# Designing a minibinder for a Streptomyces ParB/Sulfiredoxin domain-containing protein

Target sequence: MNNQRTMSLAKLLREFAPVEQLQTPGHSWDTEAAWLKTNHPRRLARVRRSIERLGIEDPIQLCYGHPDCGTERHVVDGHHRIVIARDLGIKRLPVGDAWAPGADWFMGASDQLGDDPEEATP

Starting minibinder: SEELLEEMKEVAREIARGIVEKNIDDPEADPEFVLRDIRFDIFMTLKKEFPGVSAQDVVDVIKDVLRSDEDLLDKIAEIAERRRKKKEES

Folding the sequences together gives this model.
């Protein structure tokens, strides 16, 4: 049985910013959700369908304020899963450290759930 | 945008190959740190060189390169095997 770390959605949203906030002050999780729904609607729909069938399998990859990646706590990978989790009322998500030496978020099988190119416009 | 994505992938592959080349003959190399350095250096470089591209697109490029570049993965596996043998000798 795998011991996977989890975090409450409420804590994640309170303590970790969407990564775009690092380049765009004021970019909130509400801003991120709206942006993804406008620009990545097909990817969101695919991720939603997968989460409804399988739950969230790939951990949200977090930066805990690593000096070399910016000092602010933020989400490195998993913005679609977070937005869908909030919409579906999922209370806890699996989490990981994006920059840990053993992290393998780049090689997971579930990359198929969210890695197709999106259309440029609706 | 497809041209831009391919340009990003090429930059990412060059970074990854460079890091692997620095480590391929280093008996102290740890494949977990090599992979971490690859992810990190690609992430920082692409965000700097392609400032109009979303961080999610940068992450997608990293995933694609490290998932699909068999030569790169073979070399990382070689580093891993050498490290395993060194630990057995210690």
């Amino acid at each position: 049985m795998n011991n996977q770390r989890t975090m409450s959605l409420a804590k994640l949203l309170r303590e970790f910013a969407p990564v775009e906030q690092l380049q765009t002050p004021g970019h909130s999780w509400d801003t991120e959700a709206a942006w993804l729904k406008t620009n990545h609607p097909r990817r969101l729909a695919r991720v939603r369908r997968s989460i409804e069938r399988l739950g969230i399998e790939d951990p949200i990859q977090l930066c805990y304020g690593h000096p070399d990646c910016g000092t602010e706590r933020h989400v490195v990978d998993g913005h679609h899963r977070i937005v869908i989790a909030r919409d579906l009322g999922i209370k806890r998500l699996p989490v990981g450290d994006a920059w840990a030496p053993g992290a393998d978020w780049f090689m997971g099988a579930s990359d198929q759930l969210g890695d197709d190119p999106e259309e440029a416009t609706p | 945008s497809e041209e831009l994505l391919e340009e990003m992938k090429e930059v990412a592959r060059e970074i990854a190959r460079g890091i692997v080349e620095k480590n391929i003959d280093d008996p102290e190399a740890d494949p977990e740190f090599v992979l971490r350095d690859i992810r990190f250096d690609i992430f920082m470089t692409l965000k700097k060189e392609f400032p109009g591209v979303s961080a999610q697109d940068v992450v997608d490029v990293i995933k694609d390169v490290l998932r699909s570049d068999e030569d790169l993965l073979d070399k990382i596996a070689e580093i891993a095997e050498r490290r395993r043998k060194k630990k057995e000798e210690s």

All structures and effects on binding described here are computed predictions that have not been tested by experiment.

## 1. What do L66A and R67D do?

Result: This mutant is predicted to bind more weakly than the starting design, which remains the template, or best design so far. In the binder's helix 3, Leu66 rests against target Phe106 and Arg67 grazes it. Alanine offers that ring less hydrophobic surface, and aspartate reverses a charge. Either could matter, but the mutant cannot be placed reliably on the target.

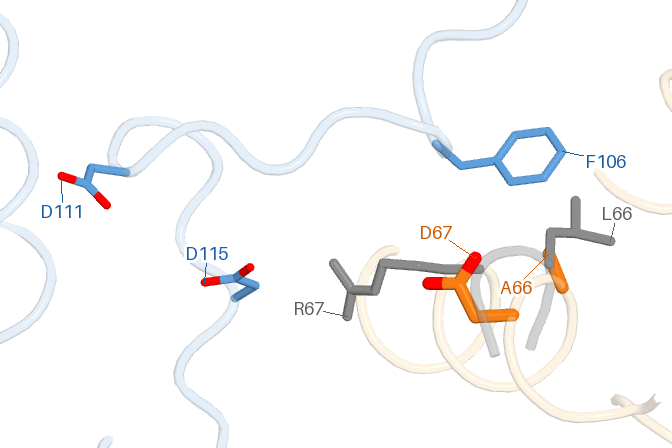
L66A and R67D near target Phe106, Asp111 and Asp115, with old side chains gray, new ones orange and target residues blue. Only one of the repeated predictions is pictured each time, with dashes for its possible hydrogen bonds; the text counts only contacts that most of the models share.

## 2. How does the binder respond to L35K and F40I?

Result: The pair is expected to hurt binding. In binder helix 2, Leu35 has no consistent target contact, while Phe40 lies against target Asp68, Cys69 and Trp99. Isoleucine may cover this patch less well than a flat ring, though the mutant's position is too uncertain to tell.

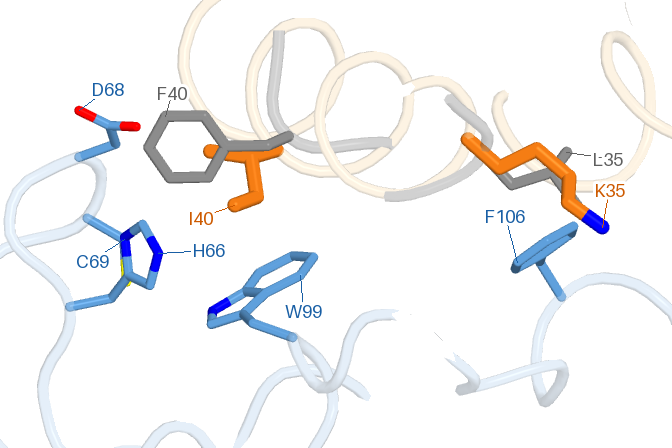
L35K and F40I beside target Asp68, Cys69 and Trp99.

## 3. What follows from R36I and S54V?

Result: The mutations bring a predicted loss. Binder Arg36, in helix 2, hydrogen-bonds to the backbone of target Trp99 and leans on Trp99 and Pro101. Loop residue Ser54 meets target Trp35. No dependable complex emerges, but isoleucine's side chain cannot make arginine's hydrogen bond, a plausible cost.

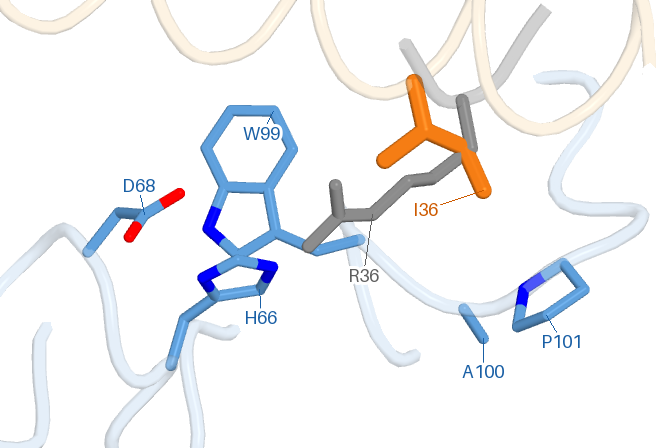
R36I near target Trp99, Ala100 and Pro101.

## 4. What happens with R39P and K47L?

Result: This mutant is predicted to strengthen binding and becomes the template. In binder helix 2, Arg39 hydrogen-bonds to the backbone of target Ala98, Ala100 and Ala103. Proline gives up those bonds and sits against target Trp99 and Phe106. Leu47 settles against target Gln23, which lysine only brushes.

Elsewhere, binder Glu32 gains a backbone hydrogen bond to target Gly102, Lys63 a salt bridge to target Asp115, and Arg67 contact with target Met107, while binder Gln56 and Ile62 lose contacts. Better nonpolar packing may outweigh the lost bonds and proline's usual strain on a helix, but neither mutation can be credited alone.

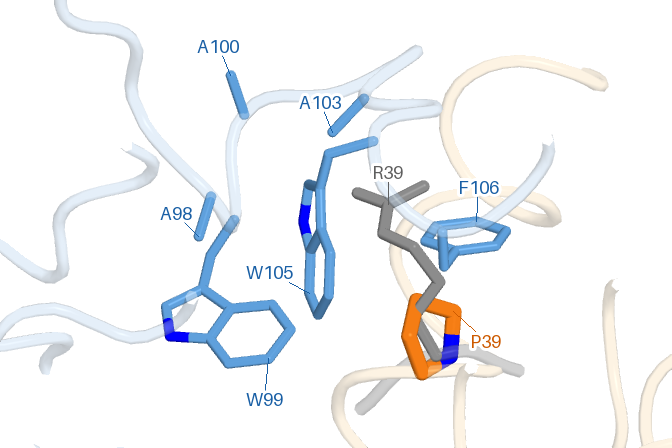
R39P among target Trp99, Ala103, Trp105 and Phe106.

## 5. What is the effect of R36L and F43Q?

Result: A large loss is predicted. Binder Leu36 still touches target Trp99 but loses arginine's hydrogen bond and its contacts with target Ala100 and Pro101. Binder Phe43, in helix 2, fits against target Val19, Leu22 and Trp99, a hydrophobic patch that polar glutamine only skims. Binder Glu32 and Phe33 also lose contacts with the target's Pro101–Gly102 loop, suggesting that helix 2 loosens its hold.

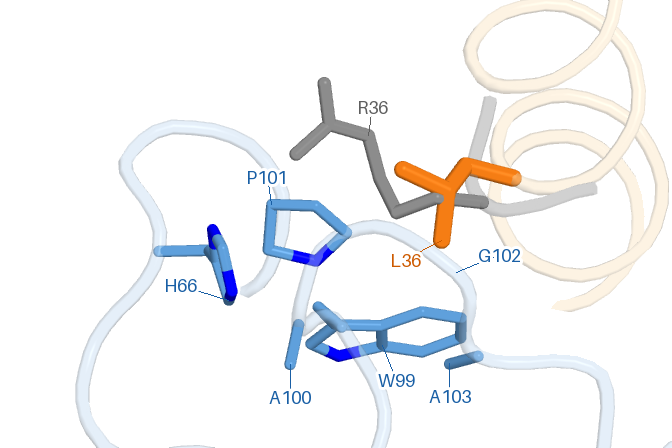
R36L beside target Trp99, Ala100 and Pro101.

## 6. How do M44R and L47S fare?

Result: They are expected to reduce affinity. In binder helix 2, Met44 lies against target Cys69 and Leu47 against target Gln23, whereas arginine and serine make only glancing contact. The salt bridge from binder Lys63 to target Asp115 also disappears. Nonpolar side chains appear to suit at least one of the mutated positions better.

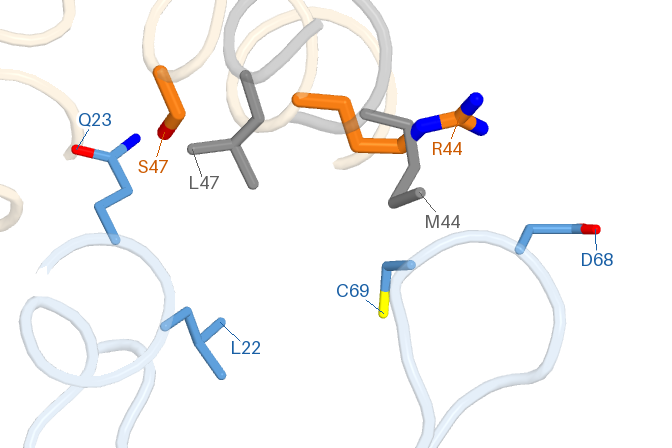
M44R and L47S near target Gln23, Asp68 and Cys69.

## 7. What about R36I together with F43V?

Result: The combination is predicted to be highly damaging, and its placement is unreliable. Binder position 36 again loses the group that bonds to the backbone of target Trp99. At binder position 43, valine is hydrophobic but probably too small to span target Val19, Leu22 and Trp99.

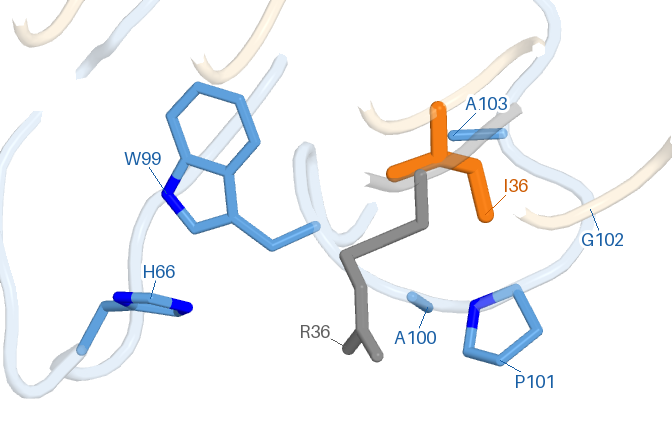
R36I alongside target Trp99, Ala100 and Pro101.

## 8. What do V59E and K63Y change?

Result: Binding is predicted to weaken sharply. In binder helix 3, Val59 nestles against target Val76 and Trp105, while Lys63 lies along Trp105 and forms salt bridges with target Asp77 and Asp115. Glutamate would bring charge into a nonpolar contact, and tyrosine cannot form those bridges. These explanations are inferred, since no trustworthy complex is obtained.

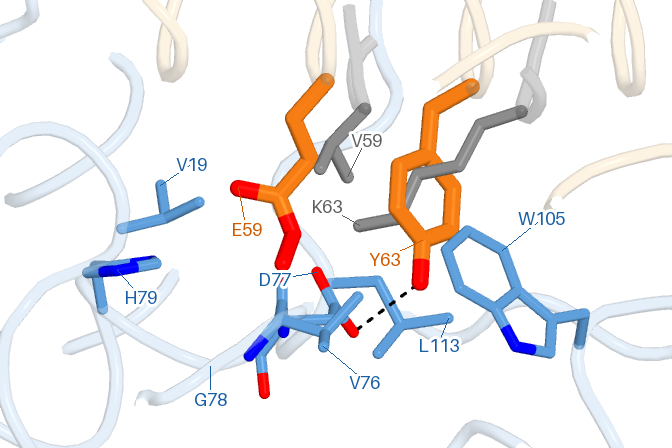
V59E and K63Y near target Val76, Asp77 and Trp105.

## 9. Where do E32N and F43I lead?

Result: They lead to a large predicted loss, with no clear binding mode. Binder Glu32, in helix 2, touches target Pro101 and hydrogen-bonds to Gly102 through its backbone, which asparagine could also do in principle. Suspicion therefore falls more on binder Ile43, which may fit target Val19, Leu22 and Trp99 less well than phenylalanine.

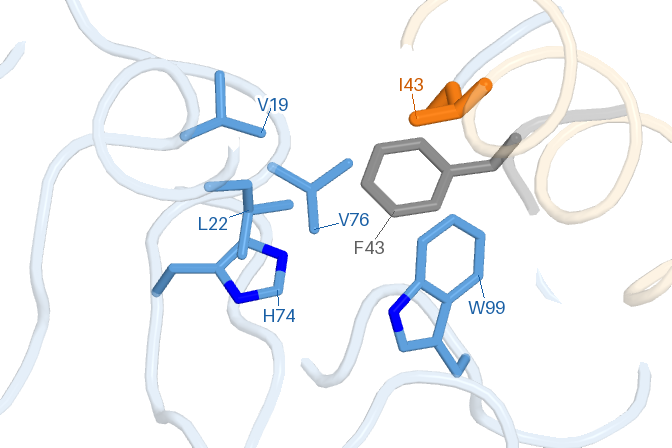
F43I facing target Val19, Leu22 and Trp99.

## 10. How do F50L and V59W affect the design?

Result: This mutant is expected to reduce affinity greatly. Binder Phe50, in a loop, only brushes target Gln23, whereas binder Val59 sits against target Val76 and Trp105. Tryptophan may be too bulky there, although the modeled arrangement is too uncertain to show a clash.

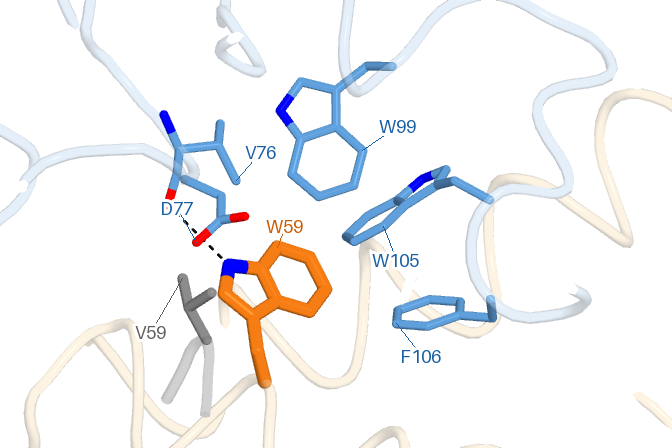
V59W beside target Val76, Asp77 and Trp105.

## 11. What comes of F33R and R67W?

Result: The prediction is a large loss, without a well-defined complex. Binder Phe33, in helix 2, covers target Pro101. Binder Arg67 hydrogen-bonds to the backbone of target Phe106 and Gly108 and forms a salt bridge with Asp115. Tryptophan is unlikely to reproduce that network, while arginine at 33 removes a favorable pairing of aromatic ring and proline.

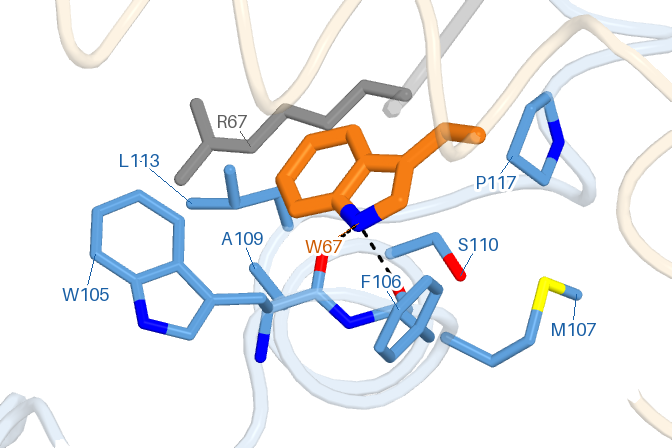
R67W near target Phe106, Met107 and Ala109.

## 12. What difference do P39K and Q56I make?

Result: The pair is predicted to be tolerated, with little net change, and the template stays. Binder Lys39 keeps proline's contacts, adds target Trp105 and hydrogen-bonds to the backbone of target Ala103. In binder helix 3, Ile56 trades glutamine's hydrogen bond to target His79 for contact with His80. Binder Glu32 and Arg36 lose their bonds to the target backbone, so gains and losses may cancel.

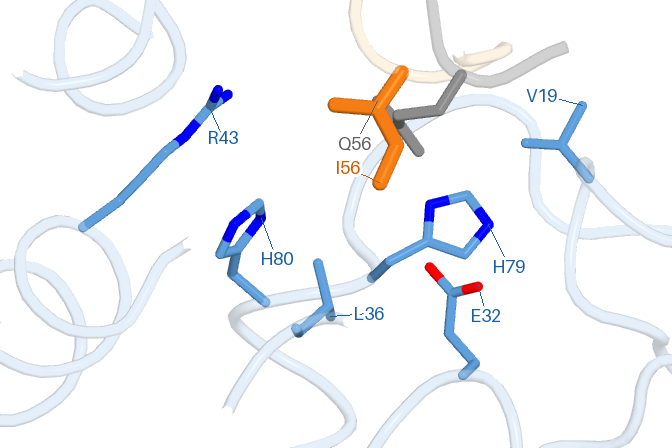
Q56I near target Leu36, His79 and His80.

## 13. How do V58K and L73K play out?

Result: They are expected to enhance affinity, and both enter the template. In binder helix 3, Val58 has no lasting target contact, but the longer lysine hydrogen-bonds to target Gln23. In binder helix 4, Lys73 gives up leucine's contact with target Met107. The new bond is a plausible source of the gain, though it is not tested separately.

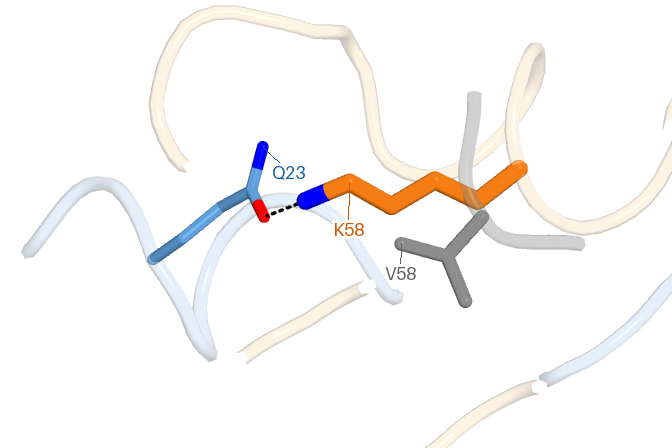
V58K beside target Gln23.

## 14. What happens with L5T and Q56V?

Result: The mutant is predicted to be advantageous and becomes the template. Position 5, in binder helix 1, makes no regular target contact with either side chain. Binder Val56 keeps glutamine's contact with target His79 but loses the hydrogen bond it makes in this template to target Glu32. Neighboring binder Asp57 gains a bond to target His40, while binder Arg36 slips off target Pro101. These exchanges do not clearly explain the gain.

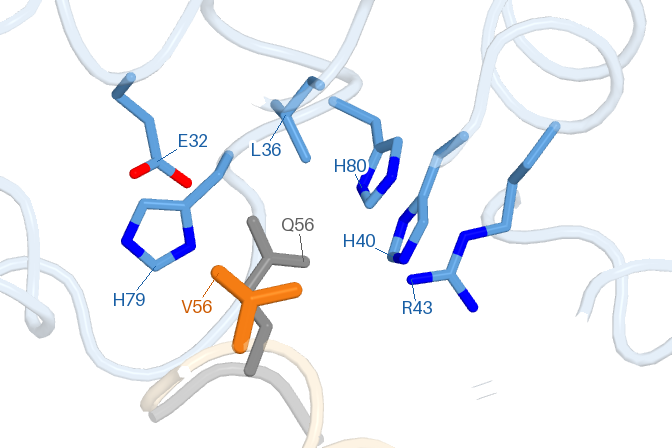
Q56V near target Glu32, His40 and His79.

## 15. What do R36D and K63E do?

Result: These charge reversals are expected to hurt binding badly. Binder Asp36 touches target Pro101 but loses arginine's hydrogen bond to Trp99. Binder Lys63 forms salt bridges with target Asp77 and Asp111 in this template. Glutamate still meets target Trp105 but puts a negative charge beside Asp77, probably turning attraction into repulsion.

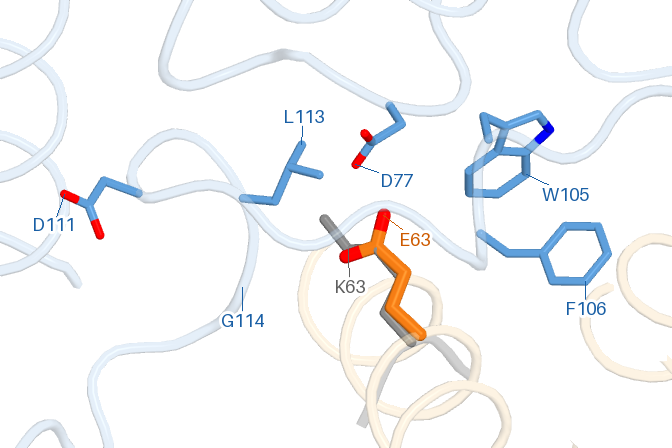
K63E near target Asp77, Trp105 and Asp111.

## 16. How does the binder respond to V56I and R67F?

Result: Weaker binding is predicted. Binder Ile56 keeps target His79 and adds contact with target Leu36. Binder Phe67 retains only target Gly108, losing arginine's hydrogen bonds to the Trp105 and Phe106 backbone and its salt bridges to Asp111 and Asp115. Binder Asp57 and Lys63 also lose polar contacts. The missing bonds likely outweigh the extra packing.

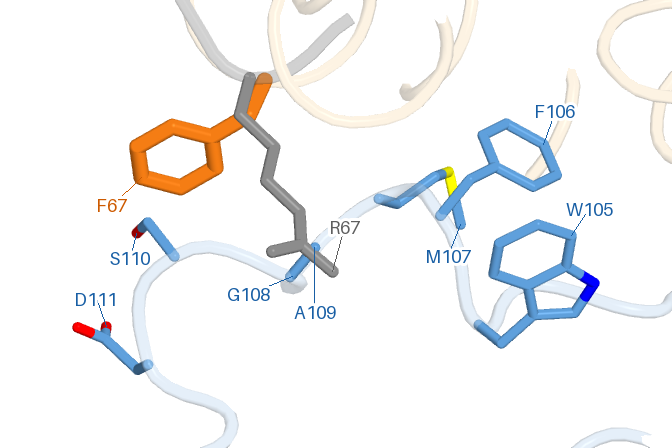
R67F beside target Phe106, Gly108 and Asp111.

## 17. What is the effect of F40Y and I76H?

Result: Predicted binding is essentially unchanged, and the template is kept. Binder Tyr40 preserves most of phenylalanine's packing and adds hydrogen bonds to the backbone of target Asp68 and Cys69. In binder helix 4, His76 touches target Met107, as isoleucine does. The contacts leave it unclear why the added bonds bring no net benefit.

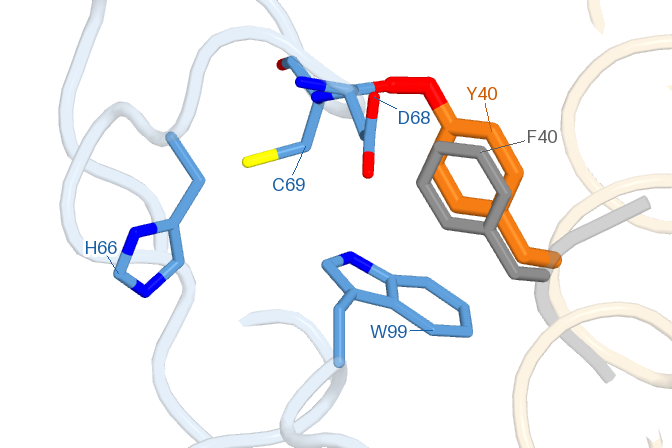
F40Y among target Asp68, Cys69 and Trp99.

## 18. What follows from V59I and R83Y?

Result: The pair brings a predicted gain and is carried forward. Binder Ile59 meets target Asp77 and Trp105, as valine does in this template, and its extra carbon may fill the space better. In binder helix 4, Tyr83 rests against target Gly102, which arginine only grazes. Binder Leu35 replaces Glu32 in packing against Gly102, and Pro39 reaches target Trp105. A closer fit at either mutated site could be responsible.

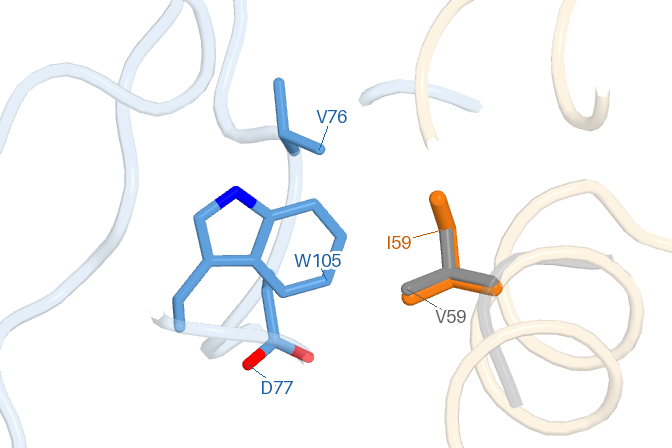
V59I beside target Val76, Asp77 and Trp105.

## The final design and what the target wants

Mutant 18 is the best overall, with a confidently modeled interface and far stronger predicted binding than the start. It carries L5T, R39P, K47L, Q56V, V58K, V59I, L73K and R83Y.

Final sequence: SEELTEEMKEVAREIARGIVEKNIDDPEADPEFVLRDIPFDIFMTLLKEFPGVSAVDKIDVIKDVLRSDEDLKDKIAEIAERYRKKKEES

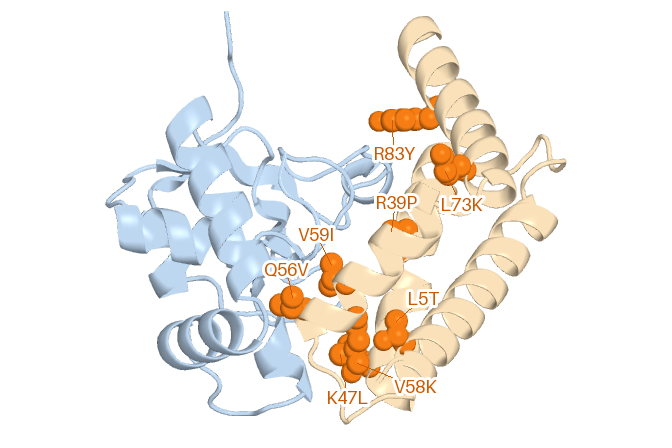
The final complex, with the target pale blue, the binder pale orange and side chains that differ from the start as orange spheres.

Because mutations come in pairs, preferences at single positions are inferences. On binder helix 2, the predictions favor Arg36 bonding to the backbone of target Trp99, Phe43 covering target Val19 and Leu22, and an aromatic ring at 40 beside target Asp68 and Trp99. Proline or lysine can serve at 39, against target Trp99, Trp105 and Phe106. The better designs also keep Phe33 on target Pro101 and nonpolar residues at 44 and 47.

On helix 3, the predictions favor valine or isoleucine at 59 against target Trp105, Lys63 paired with target Asp77, Leu66 on target Phe106, and Arg67 bonding to the target backbone around Phe106. At the edges, binder Val56, Lys58 and Tyr83 accompany predicted gains, meeting target His79, Gln23 and Gly102, respectively.

The predictions argue against shrinking Phe43, putting acidic or very bulky residues at 59, and replacing Arg36, Lys63 or Arg67 with acidic or hydrophobic side chains.